Side-chain swaps in a minibinder against Vairimorpha MAD1

The target is MAD1 from Vairimorpha, a component of the spindle assembly checkpoint, and the sequence used here may be a single domain of it. The site combines a largely hydrophobic helical face with neighbouring strands that carry charged side chains.

Target sequence: MTSPLASITTDFENLKEYFIKYKKYITGILGYKIDLKDDKIILSSLYSFDSEDLLIFNINKENLELVNNSFASQFNNEIQIYLIKGGSVPAFLSAVTLNLFNQKTFT

Starting binder, 85 residues: SEEEKELKKAREETLKELEKKLDEQEKELEKKGASISKLADFMFLKEQSKILAMAHMLKAKSAEEIKQIGETVARLMREEFLDNQ

A model of the two together, with the target as the first chain:
């Protein structure tokens, strides 16, 4: 027999399971763990060497802007080619992923 | 009816109490030094759990049941993020 409180407990566990699977598979497919906090999009590459190596985009009413932190500064070429000239965040993120993957695989 | 008005009032009050409890849990997580990722997960599930609570409260038949739903959701969130760590 399912009580009303047992039903909400089951629904909460299902919500949790869905959220965990969603995050896991999206992270694996895109190569980034993606978090939203305080009007920022915070991306952690699966191939980064340090948990503090983050790509951060500020969200404002009109623009999505990459924060020029120390980690981002090592990708100036990728920023110029894909983000500035190409106008493509997905292309930029892919280029960063390939750069980091090559560093971890061929160093 | 007066019963429907009482249920609506109970739902509104319970959602306010739930929000307050979840805000206190968020502050507790910050005080404990939770990672930015864990805090982001908490914030997402906080919003989804409030929606879940309201869906159940709309089906509830008494103010007591409504209160129990709110207390249960608050407990489940605490267990997931604070008590199981």
């Amino acid at each position: 027999m399912t009580s009303p409180l047992a039903s909400i407990t089951t629904d909460f566990e299902n919500l949790k399971e869905y959220f965990i699977k969603y995050k896991k598979y999206i992270t694996g497919i895109l190569g980034y763990k993606i978090d939203l906090k305080d009007d920022k999009i915070i991306l952690s590459s699966l191939y980064s060497f340090d948990s503090e190596d983050l790509l951060i985009f500020n969200i404002n009413k009109e623009n999505l802007e990459l924060v020029n932190n120390s980690f981002a500064s090592q990708f100036n070429n990728e920023i110029q080619i894909y983000l500035i000239k190409g106008g493509s965040v997905p292309a930029f993120l892919s280029a960063v992923t390939l750069n980091l993957f090559n560093q971890k695989t061929f160093t | 009816s007066e019963e429907e008005k009482e249920l609506k009032k109970a739902r509104e009050e319970t959602l306010k109490e739930l929000e307050k409890k979840l805000d206190e849990q968020e502050k507790e997580l910050e005080k404990k030094g939770a990672s930015i990722s864990k805090l982001a997960d908490f914030m997402f599930l906080k919003e989804q759990s409030k929606i879940l609570a309201m869906a159940h409260m709309l089906k509830a038949k008494s103010a007591e049941e409504i209160k129990q739903i709110g207390e249960t959701v608050a407990r489940l969130m605490r267990e997931e993020f604070l008590d199981n760590q």

The binder's second and third helices lie against target I8, F12, L15 and F19. Around that patch, binder D41 and E80 form salt bridges with target K23 and K16, while binder S37 and H56 hydrogen-bond to target K33 and D11. All structures and binding outcomes here are computed rather than measured. Each trial makes its swaps in the running best, initially the starting binder.

1. Predicted affinity for the F44→Y + L76→F + E80→Q variant drops sharply. In the running best, binder F44 rests on target F19, L76 on target T9 and F12, and E80 pairs with target K16. The variant cannot be placed reliably, so its contacts are unknown. The added hydroxyl, the extra bulk or the lost charge could each be responsible.

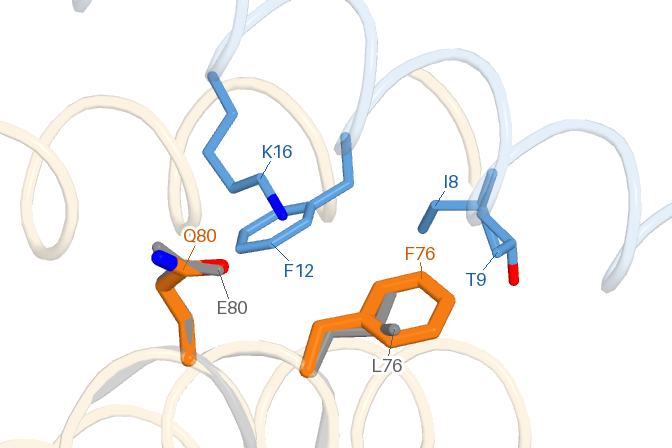
L76→F and E80→Q overlaid on the earlier pose, with old side chains gray, new ones orange, and target I8, T9, F12 and K16 blue. Only one of the repeated predictions is pictured each time, with dashes for its possible hydrogen bonds; some don't hold up in repeat predictions, and the text doesn't count them.

2. The sequence containing S37→N + L76→I is predicted to bind far more loosely. Binder S37 starts out hydrogen-bonded to target K33, with L76 against target T9 and F12, but the variant has no dependable binding position. Asparagine is longer than serine, and isoleucine branches nearer the backbone than leucine, so either may spoil a close fit.

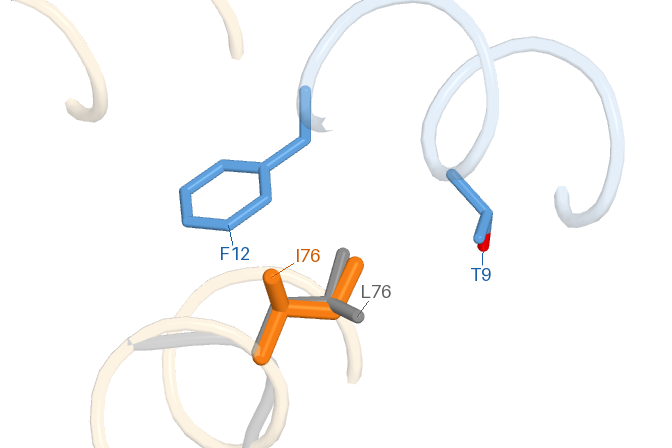
L76→I overlaid on the earlier pose, beside target T9 and F12.

3. Against the running best, E17→K likely ties on predicted binding. This position in the binder's first helix makes no persistent target contact with either side chain, which probably explains why reversing its charge matters so little. The swap is not kept.

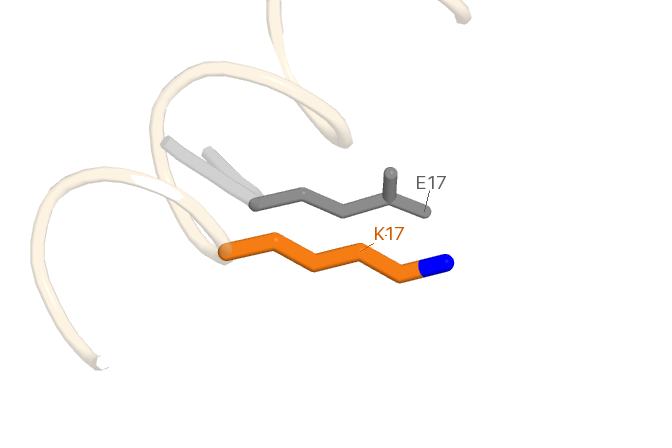
E17→K, with no target residue near enough to draw.

4. When S37→A + L52→M + Q68→G is introduced into the running best, predicted binding declines. Alanine removes the hydroxyl that bonds to target K33, and glycine removes the side chain lying on target L5. Methionine puts a more flexible chain where leucine sits among target I8, D11 and F12. The new complex is too uncertain to show which change matters.

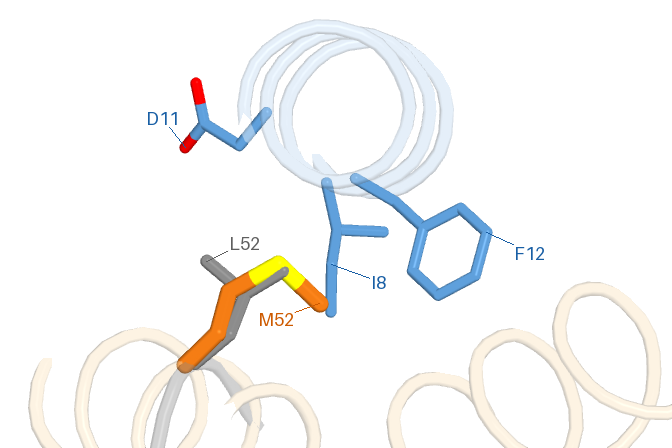
L52→M overlaid on the earlier pose, among target I8, D11 and F12.

5. Predicted affinity for the S37→T + F44→L + E80→R variant falls steeply. The original residues meet target K33, F19 and K16, respectively, and the replacements cannot be located with confidence. Arginine turns the acidic partner of target K16 into a like charge, a plausible cost, though the lost aromatic ring and threonine's added methyl may also count.

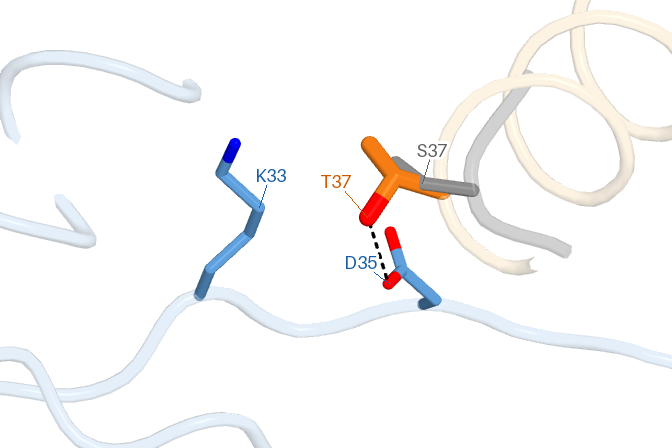
S37→T near target K33 and D35.

6. The sequence containing L52→F is predicted to bind more loosely. Binder L52, on the second helix, nestles between target I8, D11 and F12, and this swap alone leaves the docking uncertain. Both side chains are hydrophobic, so the likely problem is shape: a broad, rigid ring may not fit where leucine does.

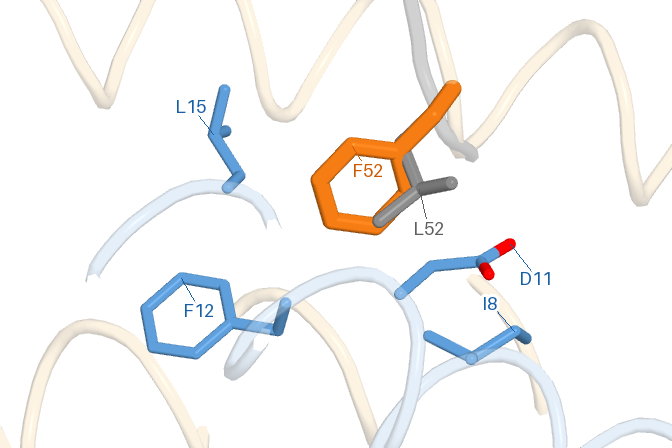
L52→F with target I8, D11, F12 and L15.

7. Against the running best, S37→N + D41→P likely loses heavily on predicted binding. Binder D41 lies against target F19 and pairs with K23, despite the nearby acid of target D35. Proline removes that charge and tends to distort helices, while asparagine may disturb the bond to target K33. No trustworthy arrangement emerges to separate these effects.

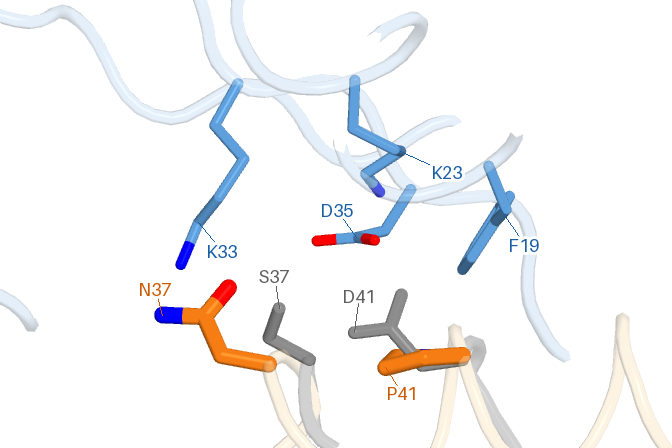
S37→N and D41→P overlaid on the earlier pose, with target F19, K23, K33 and D35.

8. When S37→E + L52→Y + V73→I goes into the running best, modelled binding declines greatly. The swaps alter the serine bonded to target K33 and enlarge both a leucine and a valine that touch target I8. Crowding would agree with the phenylalanine result at binder position 52, but without a credible complex this remains a guess.

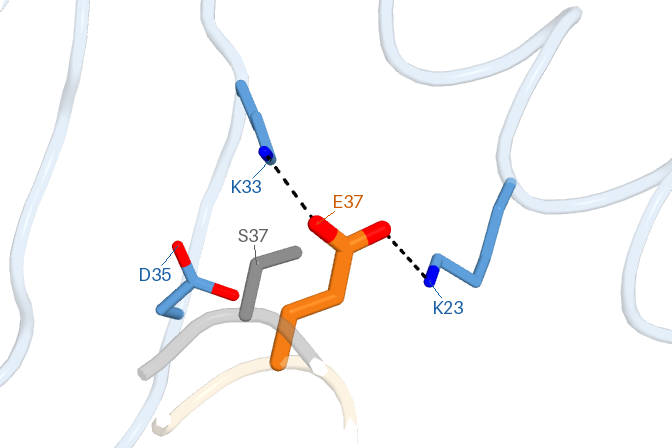
S37→E near target K23, K33 and D35.

9. Predicted affinity for the F44→I + S49→L + E80→Y variant goes down a long way. The binder gives up its ring against target F19 and its charge opposite target K16, while S49, which only grazes target F12 and L15, becomes bulkier. Where the new side chains settle is unresolved, so none can be singled out.

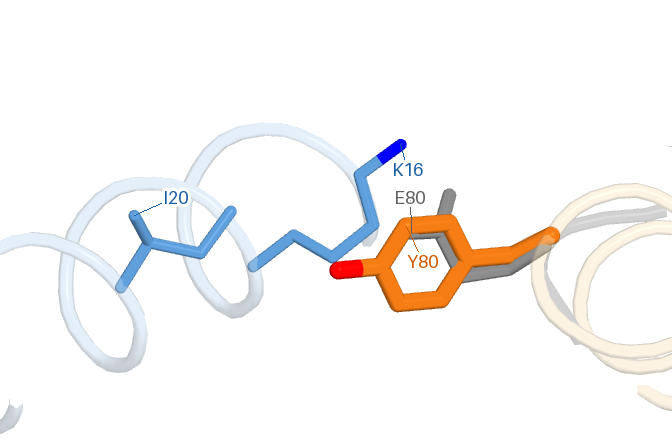
E80→Y overlaid on the earlier pose, beside target K16 and I20.

10. The sequence containing A63→K is expected to bind about as tightly as the running best. Although it belongs to the binder's third helix, this position has no lasting target contact as alanine or lysine, so the charge seems to find no partner. The starting binder remains the running best.

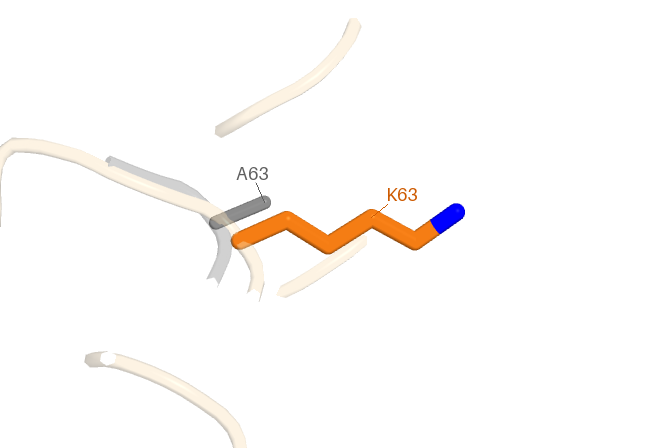
A63→K, with no target residue within drawing range.

11. Against the running best, A40→S likely wins on predicted binding. On the binder's second helix, serine keeps alanine's contact with target D35 and adds a hydrogen bond to the backbone of target L36. A strand can expose backbone groups that a small hydroxyl satisfies with little added bulk, which probably explains the gain. The swap is carried forward.

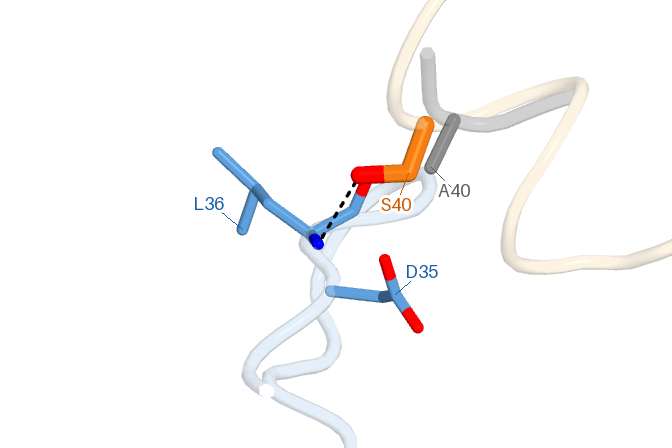
A40→S beside target D35 and L36.

12. When L45→M is introduced into the running best, predicted binding holds steady. Binder L45 covers target L15 and F19, and methionine keeps both while reaching target F12 and K16 as well. The wider reach brings no clear benefit, perhaps because ordering a flexible chain has its own cost. Leucine stays.

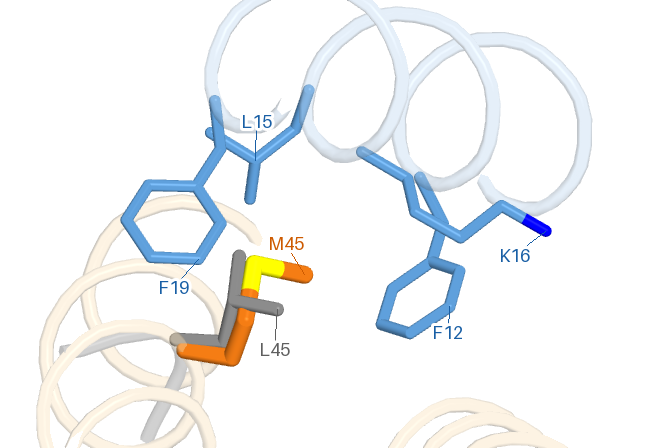
L45→M among target F12, L15, K16 and F19.

13. Predicted affinity for the D41→Y + Q48→W + E80→Q variant goes down. Binder Y41 still touches target F19, W48 still touches target L15, and Q80 hydrogen-bonds to target K16, which binder L45 now also reaches. However, the salt bridges to target K23 and K16 are both gone. Neutral contacts may be poor substitutes beside these lysines, although the tryptophan could also contribute.

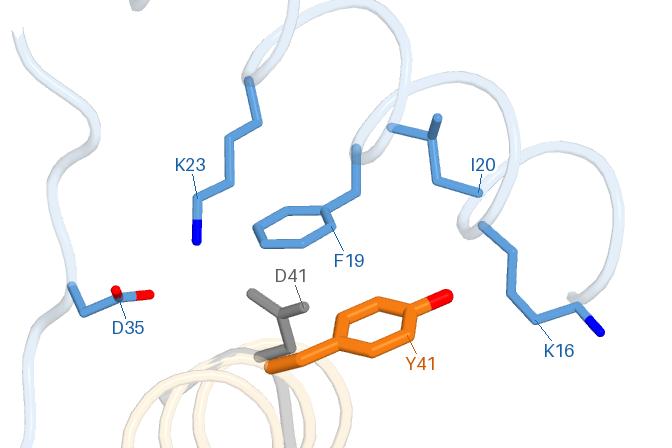
D41→Y with target K16, F19, I20, K23 and D35.

14. The sequence containing L45→K is computed to bind more loosely. The lysine touches target F12 but abandons leucine's contacts with target L15 and F19. Binder Q48 also leaves target L15, and binder E80 loses its salt bridge to target K16, though binder F44 picks up target L36. Since methionine is tolerated here, the trouble is probably a positive charge within the hydrophobic patch.

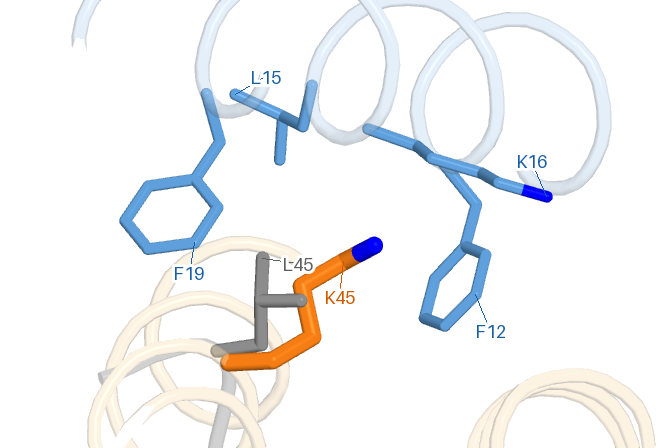
L45→K among target F12, L15, K16 and F19.

15. Against the running best, M43→Q + I69→L likely comes out ahead on predicted binding. Binder M43 only brushes target L36 and K37, whereas glutamine lies along K37 and hydrogen-bonds to target D38, a natural role for an amide at a polar edge. On the binder's third helix, leucine keeps isoleucine's contact with target I8 and adds target L5. Either gain, or both, may outweigh a lost salt bridge between binder E30 and target K37. Both swaps join S40 in the running best.

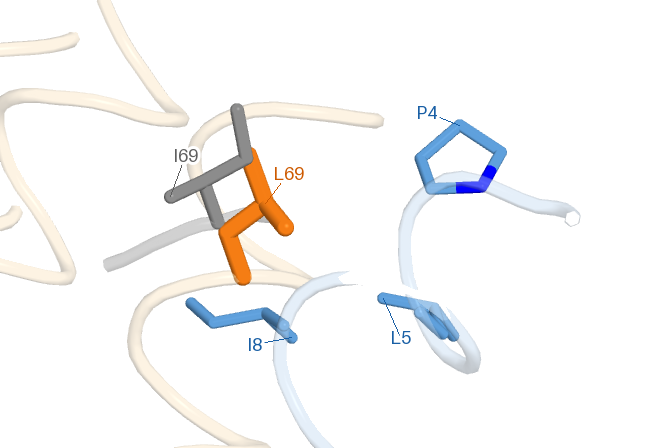
I69→L beside target P4, L5 and I8.

16. When F44→S + L69→M enters the running best, predicted binding declines. Serine still touches target F19 but offers much less surface than a phenyl ring, and methionine holds target I8 while letting go of L5. Binder L52 also loses target I8. Thinner hydrophobic packing is the likely cost, and a new hydrogen bond from binder S40 to target D35 apparently does not repay it.

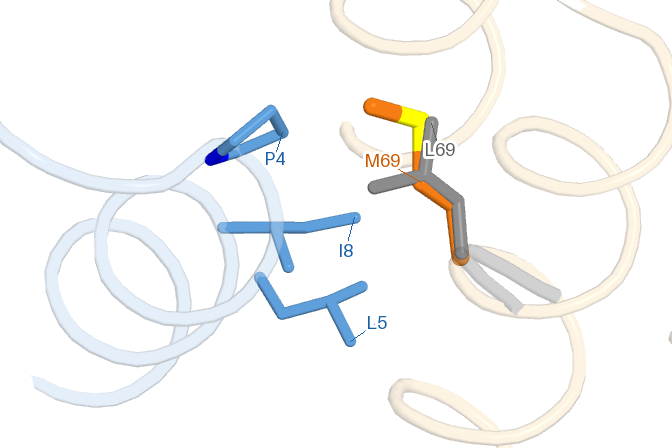
L69→M beside target P4, L5 and I8.

17. Predicted affinity for the S40→A + Q48→F + L69→I variant stays about the same. Alanine loses the bond to the backbone of target L36, phenylalanine keeps glutamine's contact with target L15, and isoleucine only skims target L5 and I8. Binder E65 also leaves target P4, and binder E26 approaches the like-charged target D38. Better hydrophobic cover of L15 might offset these losses, but the contacts alone do not explain the tie. The running best is unchanged.

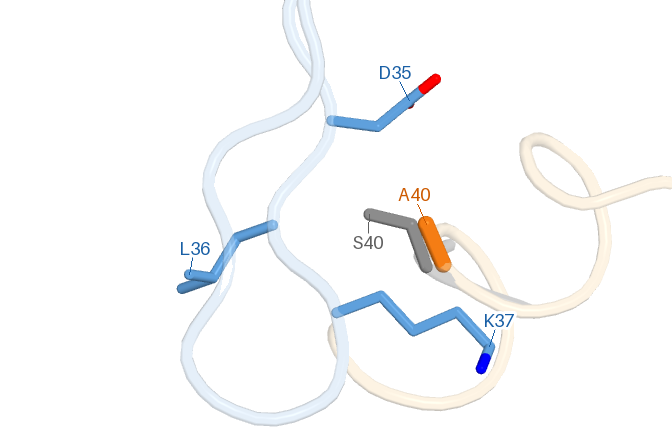
S40→A near target D35, L36 and K37.

18. The sequence containing S40→A + Q48→M + A55→G is predicted to bind more tightly. Alanine again keeps target D35 and loses the bond to target L36, and binder I36 slips off target I42. Binder position 55 has no regular target contact before or after. Methionine replaces a polar amide against target L15, an appealing explanation, but it is never tried alone and no new contact accounts for the gain. All three swaps are kept.

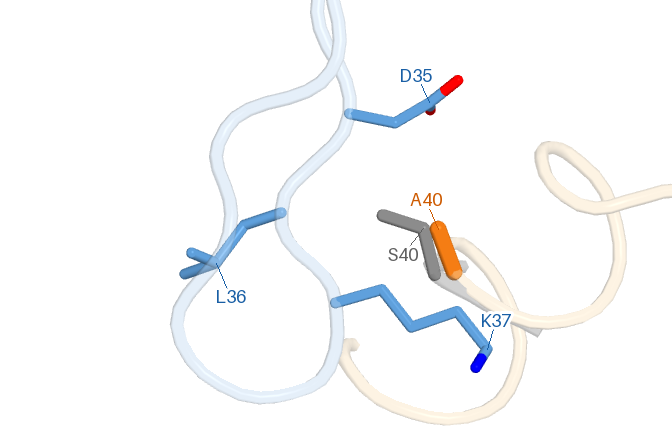
S40→A alongside target D35, L36 and K37.

The best design overall comes from trial 18. It differs from the start by M43→Q + Q48→M + A55→G + I69→L, with position 40 back at alanine. It is predicted to bind far better than the starting binder, and its interface is modelled with confidence.

Final binder: SEEEKELKKAREETLKELEKKLDEQEKELEKKGASISKLADFQFLKEMSKILAMGHMLKAKSAEEIKQLGETVARLMREEFLDNQ

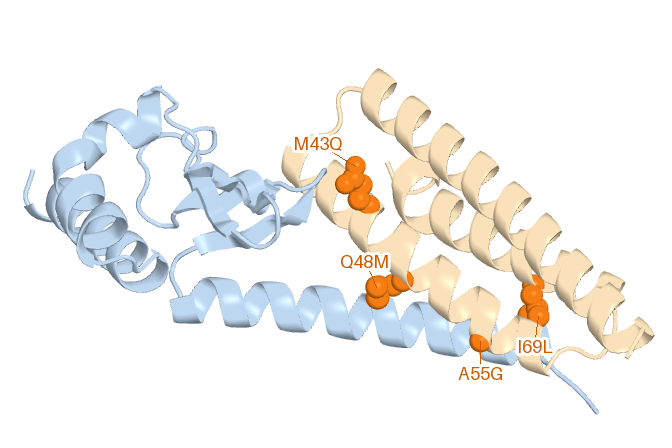
The whole final complex, with the target pale blue, the binder pale orange, and side chains that differ from the start as orange spheres.

The predictions favor a binder that covers the target's helical face with well-fitted hydrophobic side chains. On the binder's second helix, that means phenylalanine at 44 against target F19, leucine or methionine at 45 over target L15 and F19, and leucine at 52 between target I8 and F12. On the third, L69, V73, L76 and M77 cover target L5, I8 and F12. Methionine at 48, on target L15, and leucine at 69 both look useful, though each improves the prediction only alongside other swaps.

Around that core, the predictions favor polar partners: acids at binder 41 and 80 for target K23 and K16, serine at 37 for target K33 and D35, and glutamine at 43 for target D38. Binder H56, never varied, bonds to target D11. Binder position 40 works with a small residue, serine being better in the direct comparison although the best design has alanine.

The clearest things to avoid are lysine at binder 45 and phenylalanine at 52, each unfavorable alone. Every variant that replaces binder S37, D41, F44, L76 or E80 also fares worse, but always with other swaps present, so keeping them is prudent rather than proven necessary. Lysines added away from the interface, at binder 17 and 63, bring no predicted gain.